# Substitutions in a minibinder against a NifU N-terminal domain protein

The target is the NIF system FeS cluster assembly NifU N-terminal domain-containing protein from Candidatus Pelagibacteraceae.

Target sequence: MDLEILKIASNTENHKVVKNHTHLSKNKNPICGDEMEISLLVKNDVIEDIGYQCKSCVYCQASVSMLSIKIKNKKIDQIKHLFSSVESFFDNTEIKINKEWQDFKKILNKKNISRKECLLLPFRTISKALKFKL

Starting binder, 81 residues: SSEAELRRLDRLLRNVKNELRRELREYAKKNPEPDQNVVSKILQKYLYKIVEIYEQFEQDEDVARIVDRYVRELEELAEAV

Predicted complex (target, then binder):
């Protein structure tokens, strides 16, 4: 287990329900049984608050912890490229993304490809809430 | 890492596992229908304790393997609730 992944997974900052949420979605990984619920407060196309509840492995936990921290206070347009590129992190080390998203390479990479579905569950759950086409 | 360092790591992580087990048992005793989100938060607290321990050791393959084993065991304890 990489120390960095474990550090990220132990962060509980957004492990909550946003009570005044404008968007809510649930998703389940049918293979491993990981489950996730995402609540978002979106105002004027800004993600003002995000919360997650989950039953998941450490990799899924690391992914949703980092994702929730990084996208809070972002405009929906700012995150679209990140979400459309997530699959490519596992295949291509030369993905052109904004510097603010580079930290995702710590978890979304070939080294972790056996955990790809755990790592992508938070992205798919948020995409469902925001009706992104992946 | 030396054999002595690996035995020390194992002892420290075993203590973390025993603490998690006790807290999960107490939670389940007080909550006949456990909230899995609360269980997940309890697990995250003990993952942080593993981080603090892991930082004291070299990041070599033997250390990483022991940490992996205990992380799986902690996940199994939480799943059993």
């Amino acid at each position: 287990m990489d120390l960095e992944i474990l550090k990220i997974a132990s962060n509980t900052e957004n492990h909550k329900v946003v009570k005044n949420h404008t968007h809510l979605s649930k998703n389940k990984n049918p293979i491993c049984g990981d489950e996730m619920e995402i609540s978002l407060l979106v105002k004027n196309d800004v993600i003002e608050d995000i919360g997650y509840q989950c039953k998941s492995c450490v990799y899924c936990q690391a992914s949703v912890s980092m994702l929730s921290i990084k996208i809070k206070n972002k405009k929906i347009d700012q995150i679209k490229h990140l979400f459309s590129s997530v699959e490519s992190f596992f295949d291509n080390t030369e993905i052109k993304i904004n510097k603010e998203w580079q930290d995702f390479k710590k978890i979304l990479n070939k080294k972790n490809i056996s955990r790809k579905e755990c790592l992508l569950l938070p992205f798919r759950t948020i995409s469902k809430a925001l009706k992104f086409k992946l | 890492s030396s054999e002595a360092e690996l035995r020390r790591l194992d002892r420290l992580l075993r203590n973390v596992k025993n603490e998690l087990r006790r807290e999960l048992r107490e939670y389940a005793k007080k909550n006949p229908e456990p909230d899995q989100n609360v269980v997940s938060k309890i697990l995250q607290k003990y993952l942080y304790k593993i981080v603090e321990i892991y930082e004291q050791f070299e990041q070599d393959e033997d250390v990483a393997r022991i940490v992996d084993r205990y992380v799986r065991e902690l996940e199994e304890l939480a799943e059993a609730v």

All structures and outcomes below are computed predictions rather than experimental measurements.

## Step 1: E55D+V71M

Binder Glu55, in helix 2, packs against target Leu3 and forms a salt bridge with Lys7; binder Val71, in helix 3, contacts target Leu6 and Val58. In the E55D+V71M variant, predicted recognition of the target is far poorer. No reliable pose emerges, so new contacts cannot be assigned. Aspartate may be too short for the salt bridge, or methionine too long for its space. The starting design remains the parent, meaning the best design so far.

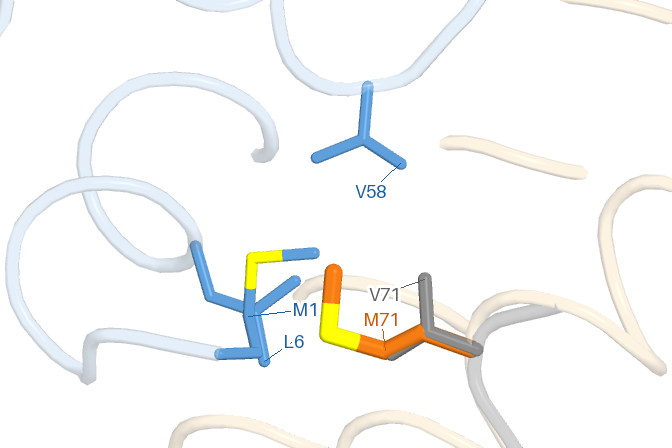
V71M with the variant laid onto the parent's pose, near target Met1, Leu6 and Val58 (old side chain gray, new orange, target residues blue). These views use one predicted model apiece and draw its polar contacts as dashes; the text counts only contacts that most of the models share.

## Step 2: Q44R+E75F

Binder Gln44, in helix 2, hydrogen-bonds to target His15 and the backbone of Ala9 and Asn11, and touches Thr12 and Gln61. Binder Glu75, in helix 3, packs against target Val58 and bonds to its backbone. Q44R+E75F is predicted to make the binder much stickier toward the target, and the variant becomes the parent.

In a shifted pose, Arg44 packs against and bonds to target Asn11, while Phe75 rests on target Thr12, His15 and Gln61. Binder Asn37 and Lys41 lose their backbone bonds to the target. In exchange, binder Gln36 reaches target Lys16 and Val17, and the binder backbone at Ser40 bonds to target Thr12; these are called the loop contacts below. Burial of the aromatic ring plausibly helps, although neither substitution is tested alone.

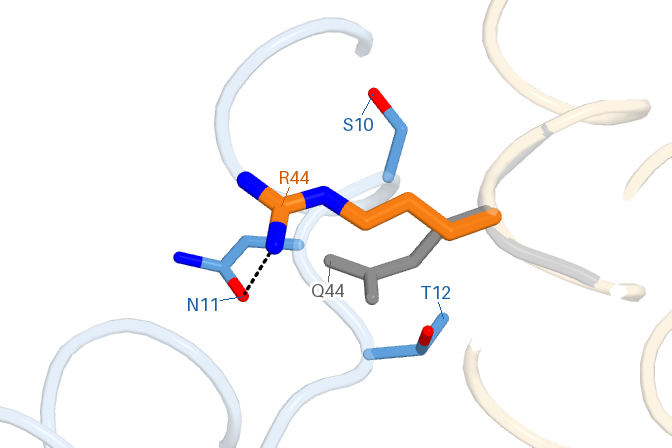
Q44R with the old binder laid onto the new pose, near target Ser10, Asn11 and Thr12.

## Step 3: S40G+Y54H

In helix 2, binder Ser40 touches target Thr12 and bonds to the His15 backbone. Binder Tyr54 covers target Met1, Leu3 and Leu6 and bonds to the Met1 backbone. Once S40G+Y54H is in the sequence, predicted affinity is much lower. Gly40 keeps only its backbone bond to target Thr12, and His54 only packing against target Met1. The smaller ring probably leaves the leucines exposed, and glycine may also weaken the helix.

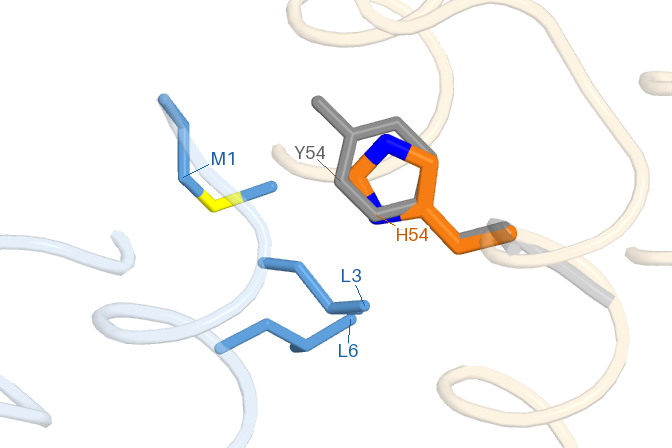
Y54H beside target Met1, Leu3 and Leu6.

## Step 4: L43S+E79V

Binder Leu43, in helix 2, packs against target Thr12. Binder Glu79, in helix 3, touches target His15 and Gln53 and bonds to His15 and the Cys54 backbone. L43S+E79V is expected to leave the binder holding the target far less tightly. Neither new residue makes a lasting contact, and the pose shifts away from the loop contacts. Serine likely offers too little nonpolar surface, while valine's side chain cannot hydrogen-bond.

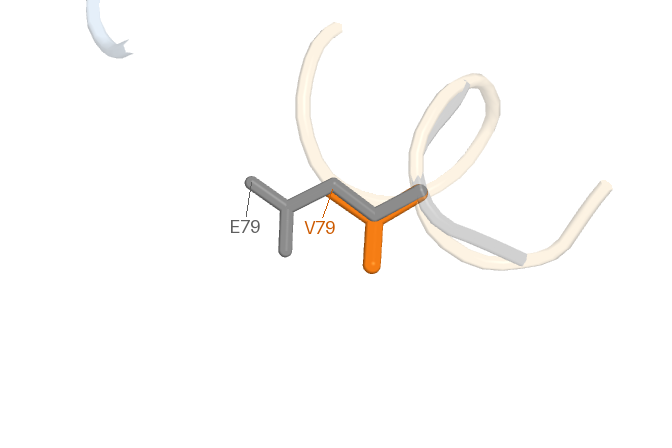
E79V with the old binder laid onto the new pose, with no target residue near enough to be drawn.

## Step 5: V51R+A78F

Binder Val51, in helix 2, lies against target Leu6 and Lys7, while Ala78, in helix 3, only grazes target His15. Under V51R+A78F, computed affinity drops sharply. Phe78 gains packing against target His15, but Arg51 puts a positive charge beside target Lys7, and both it and binder Tyr54 lose target Leu6. Repulsion and disturbed hydrophobic packing may outweigh the added contact.

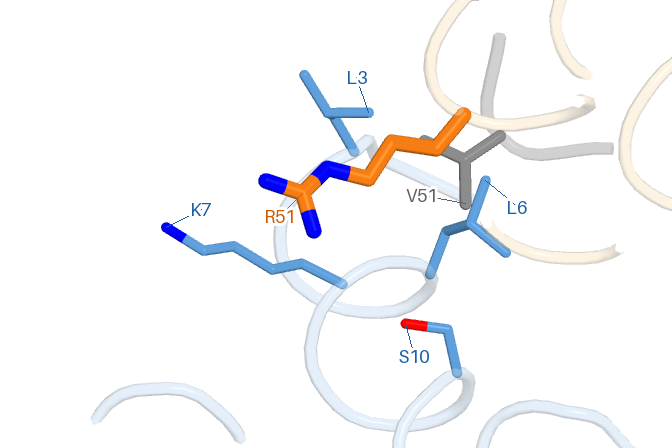
V51R beside target Leu3, Leu6, Lys7 and Ser10.

## Step 6: Y54N+Q59L

Binder Tyr54 covers target Met1, Leu3 and Leu6, whereas Gln59, in the following loop, merely brushes Met1 and Leu3. With Y54N+Q59L, predicted affinity is greatly diminished relative to the parent. Asn54 scarcely reaches target Leu3, Leu59 finds no stable partner, and the binder moves off the loop contacts. A small polar amide seems a poor cover for this hydrophobic patch.

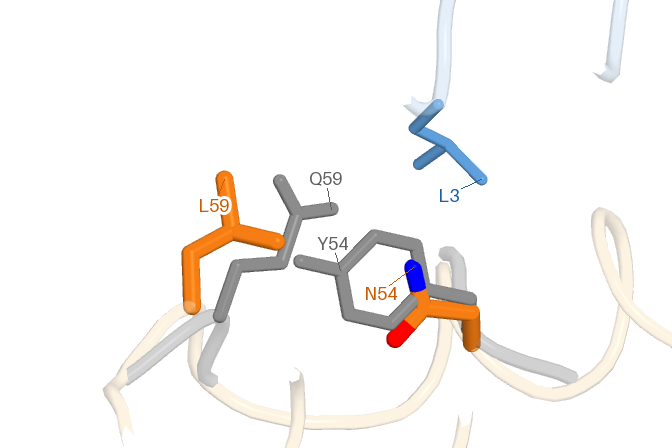
Y54N+Q59L with the old binder laid onto the new pose, near target Leu3.

## Step 7: R44H+L47I

In helix 2, binder Arg44 bonds to target Asn11, and binder Leu47 packs against target Ser10. The R44H+L47I variant is predicted to recognize the target far more poorly. His44 instead touches target Thr12 and bonds to Gln61, while Ile47 only skims target Leu6 and Ser10. The pose shifts and the loop contacts disappear. Arginine's reach and leucine's shape may both matter.

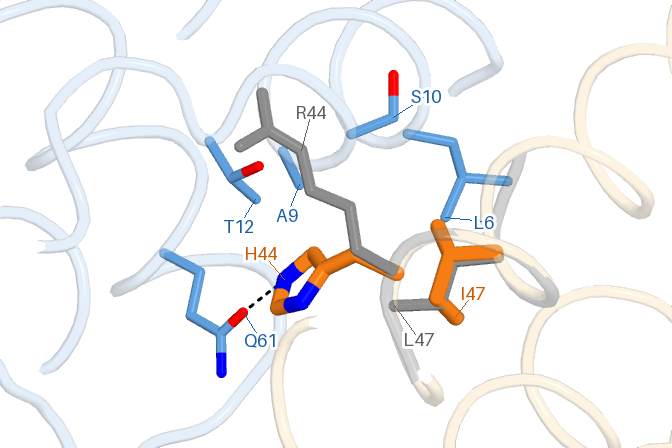
R44H+L47I with the old binder laid onto the new pose, near target Leu6, Ala9, Ser10, Thr12 and Gln61.

## Step 8: Y48W+Y54M

Binder Tyr48, in helix 2, rests on target Ser10, and binder Tyr54 spans target Met1, Leu3 and Leu6. Y48W+Y54M renders the modelled binder less sticky toward the target. Trp48 keeps target Ser10, but Met54 retains only target Leu3, and a pose shift removes the loop contacts. Methionine is nonpolar but lacks tyrosine's broad ring and hydroxyl, which may explain the decline.

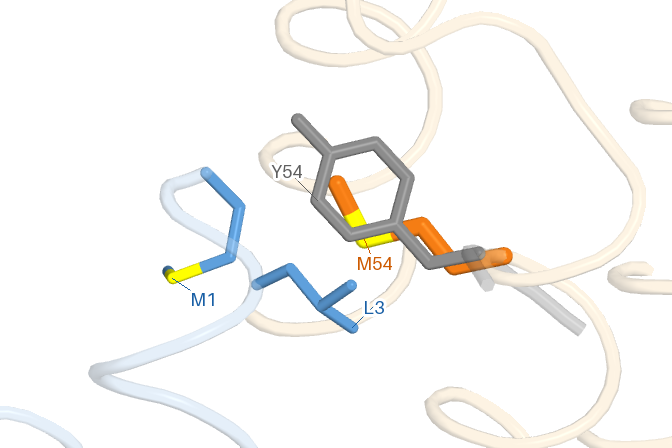
Y54M with the old binder laid onto the new pose, near target Met1 and Leu3.

## Step 9: R72H+F75A

In helix 3, binder Arg72 lies along target Ser56 and Cys57, and binder Phe75 contacts target Thr12, His15 and Gln61. With R72H+F75A in place, affinity is expected to be lower. Neither shorter side chain keeps a consistent contact, and the binder slides off the loop contacts. Helix 3 probably needs large side chains here to reach the target.

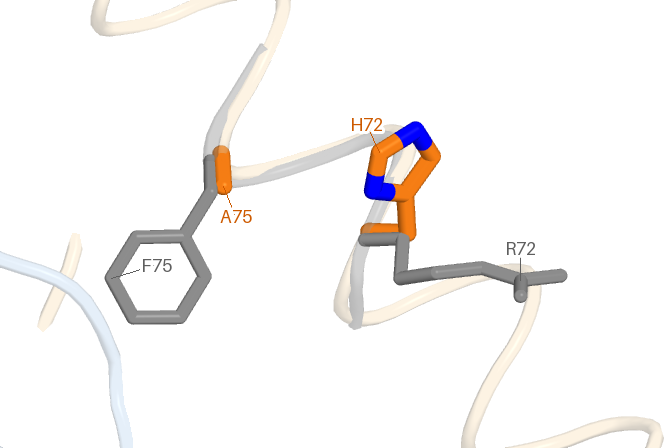
R72H+F75A with the old binder laid onto the new pose, with no target residue within drawing range.

## Step 10: S40T+R72I

Binder Ser40 bonds to target Thr12 and His15, and binder Arg72 packs against target Ser56 and Cys57. S40T+R72I is predicted to loosen the binder's hold. In a shifted pose, Thr40 touches target His15 and bonds to the Cys54 backbone, while Ile72 disengages and binder Gln36 and Leu43 lose their partners. Like histidine, isoleucine appears too short at position 72; threonine's extra methyl may also crowd the original fit.

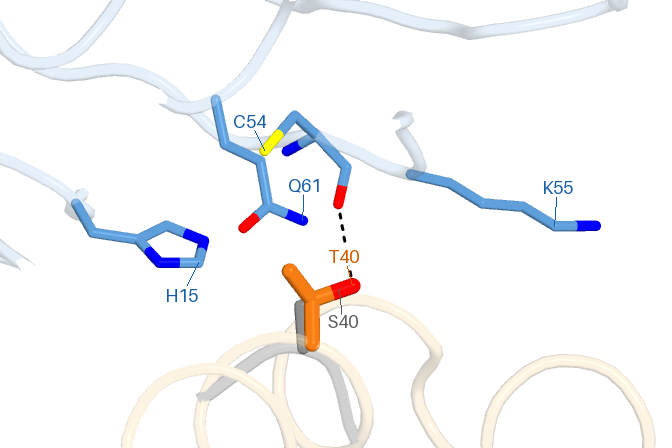
S40T with the old binder laid onto the new pose, near target His15, Cys54, Lys55 and Gln61.

## Step 11: Q36E+D68E

Binder Gln36, in helix 2, touches target Lys16 and bonds to the Val17 backbone. Binder Asp68, in helix 3, touches target Cys57 and bonds to the Val58 backbone. Under Q36E+D68E, computed affinity moves downward. As the pose shifts, Glu36 forms a salt bridge with target Lys55 but approaches the like-charged target Glu35, and Glu68 moves to target Met1. The salt bridge seemingly cannot offset the repulsion and lost backbone bonds.

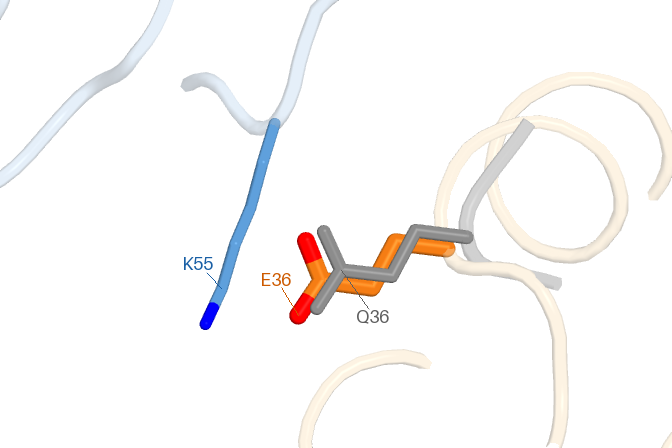
Q36E with the old binder laid onto the new pose, near target Lys55.

## Step 12: L47I+V67I

Binder Leu47 contacts target Ser10, and binder Val67, in helix 3, contacts target Met1. For L47I+V67I, predicted affinity falls below the parent's. Ile47 only grazes target Leu6 and Ser10, Ile67 hardly meets target Leu6, and the shifted pose lacks the loop contacts. Both substitutions preserve hydrophobicity, so side-chain shape is the likelier cause.

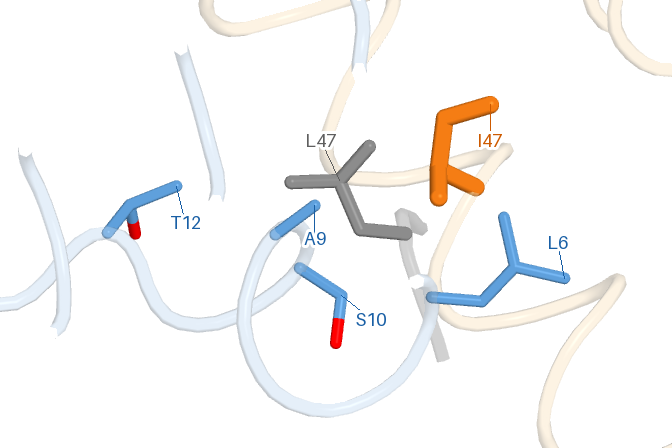
L47I beside target Leu6, Ala9, Ser10 and Thr12.

## Step 13: F75E+E79A

Binder Phe75 packs against target Thr12, His15 and Gln61, and binder Glu79 bonds to target His15 and Cys54. In the F75E+E79A variant, modelled recognition is poorer. Glu75 returns to target Val58, as in the starting design, and also touches Cys57, while Ala79 makes no lasting contact. The loop contacts vanish, suggesting that holding target His15 from helix 3 helps set the parent's pose.

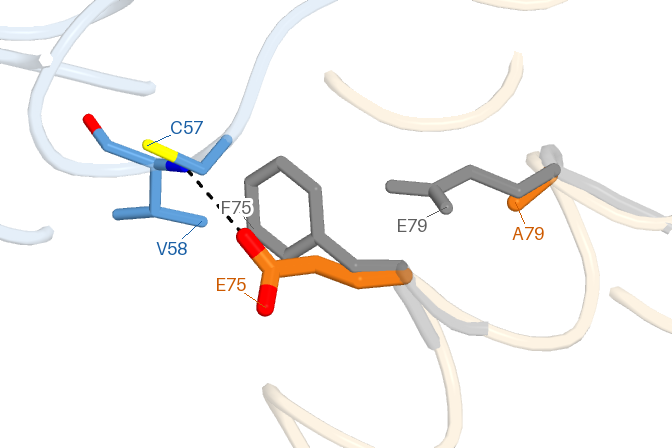
F75E+E79A with the old binder laid onto the new pose, near target Cys57 and Val58.

## Step 14: N37D+Y48L

In helix 2, binder Asn37 lightly touches target Lys16, and binder Tyr48 packs against target Ser10. N37D+Y48L is predicted to make the binder stickier, and this variant becomes the parent. The pose holds, with Asp37 just brushing target Lys16 and Leu48 just brushing target Ser10. Binder Val67 gains target Leu6, while binder Ser40 loses its bond to target His15. These contacts do not clearly explain the gain, though Asp37 may attract the lysine at a distance.

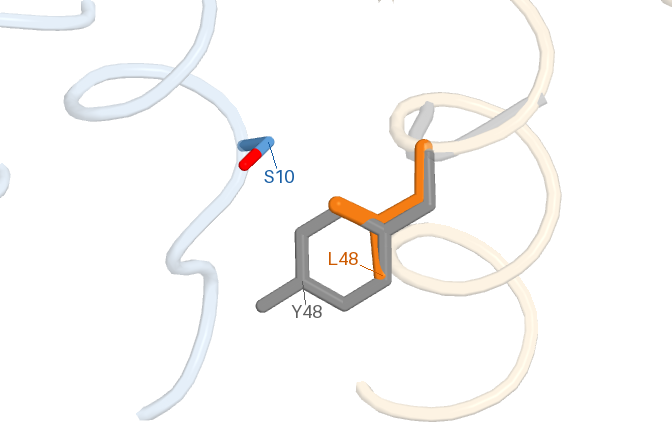
Y48L beside target Ser10.

## Step 15: F75Y+A78T

Binder Phe75 sits on target Thr12, His15 and Gln61, with binder Ala78 at the fringe of His15. Once F75Y+A78T is introduced, expected affinity is far lower. Tyr75 packs against target Cys57, Val58 and Gln61, bonding to Gln61 and the Val58 backbone, while Thr78 has no stable partner. The pose shifts and the loop contacts are lost. The added hydroxyl may draw the ring toward polar partners, and threonine may suit the helix less well than alanine.

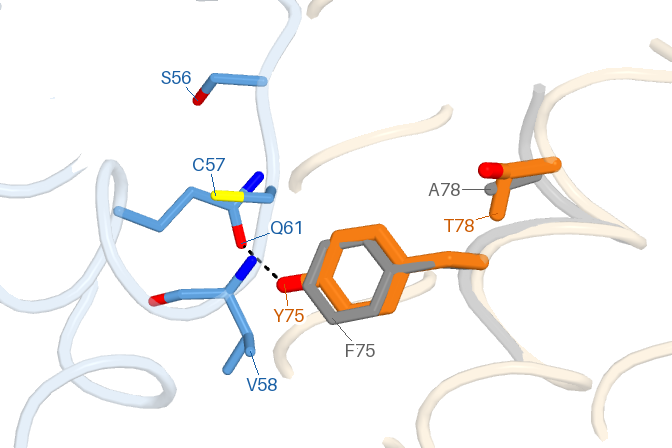
F75Y+A78T with the old binder laid onto the new pose, near target Ser56, Cys57, Val58 and Gln61.

## Step 16: D37Y+F75T

Binder Asp37 grazes target Lys16, and binder Phe75 contacts target Thr12, His15 and Gln61. D37Y+F75T is predicted to leave binding much weaker. Tyr37 packs against target Gln53 and Cys54 in a shifted pose, but Thr75 disengages and the loop contacts break. Threonine, like alanine, is probably too small to replace the ring.

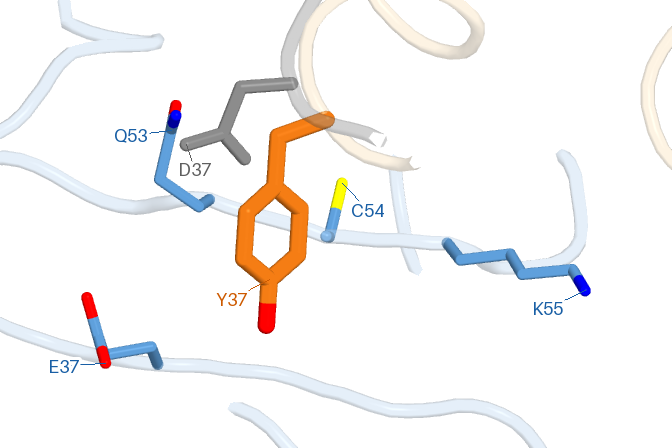
D37Y with the old binder laid onto the new pose, near target Glu37, Gln53, Cys54 and Lys55.

## The final design and what the target wants

The best design is the step 14 variant, carrying N37D+Q44R+Y48L+E75F. Its interface is confidently modelled, and its predicted binding is far better than that of the starting design.

Final sequence: SSEAELRRLDRLLRNVKNELRRELREYAKKNPEPDQDVVSKILRKYLLKIVEIYEQFEQDEDVARIVDRYVRELFELAEAV

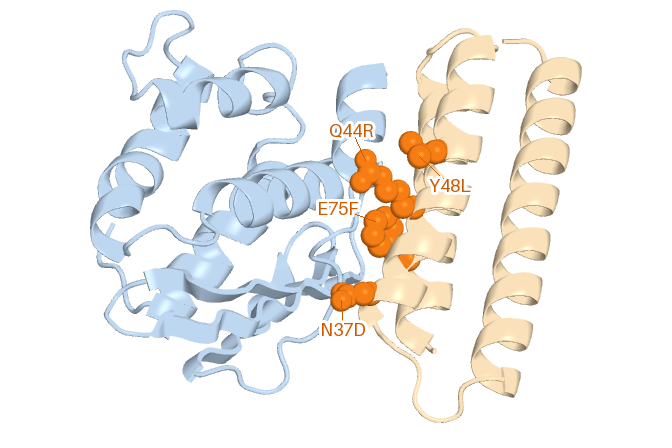
The final complex, with the target pale blue, the binder pale orange and side chains that differ from the start as orange spheres.

Because substitutions come in pairs, preferences at single positions are inferences. The predictions favor covering the target's N-terminal Met1, Leu3 and Leu6 with binder Tyr54, supported by the compact, nonpolar Val51 and Val67. Along helix 2, they favor leucines at binder positions 43 and 47 against target Thr12 and Ser10, and the long Arg44 at target Asn11. Binder Gln36 and the small Ser40 supply the loop contacts, which most of the poorer variants lose. Binder positions 37 and 48 are peripheral and accommodate aspartate and leucine.

In helix 3, the predictions favor binder Phe75 against target Thr12, His15 and Gln61, since every variant replacing it fares worse. Around it, binder Asp68 bonds to the target Val58 backbone, Arg72 reaches target Ser56 and Cys57 and forms a salt bridge with Asp34, and Glu79 bonds to target His15 and Cys54.

The predictions disfavor shortening these side chains, replacing binder Leu47 with isoleucine, adding a hydroxyl to the ring at position 75, and placing like charges beside target Lys7 or Glu35.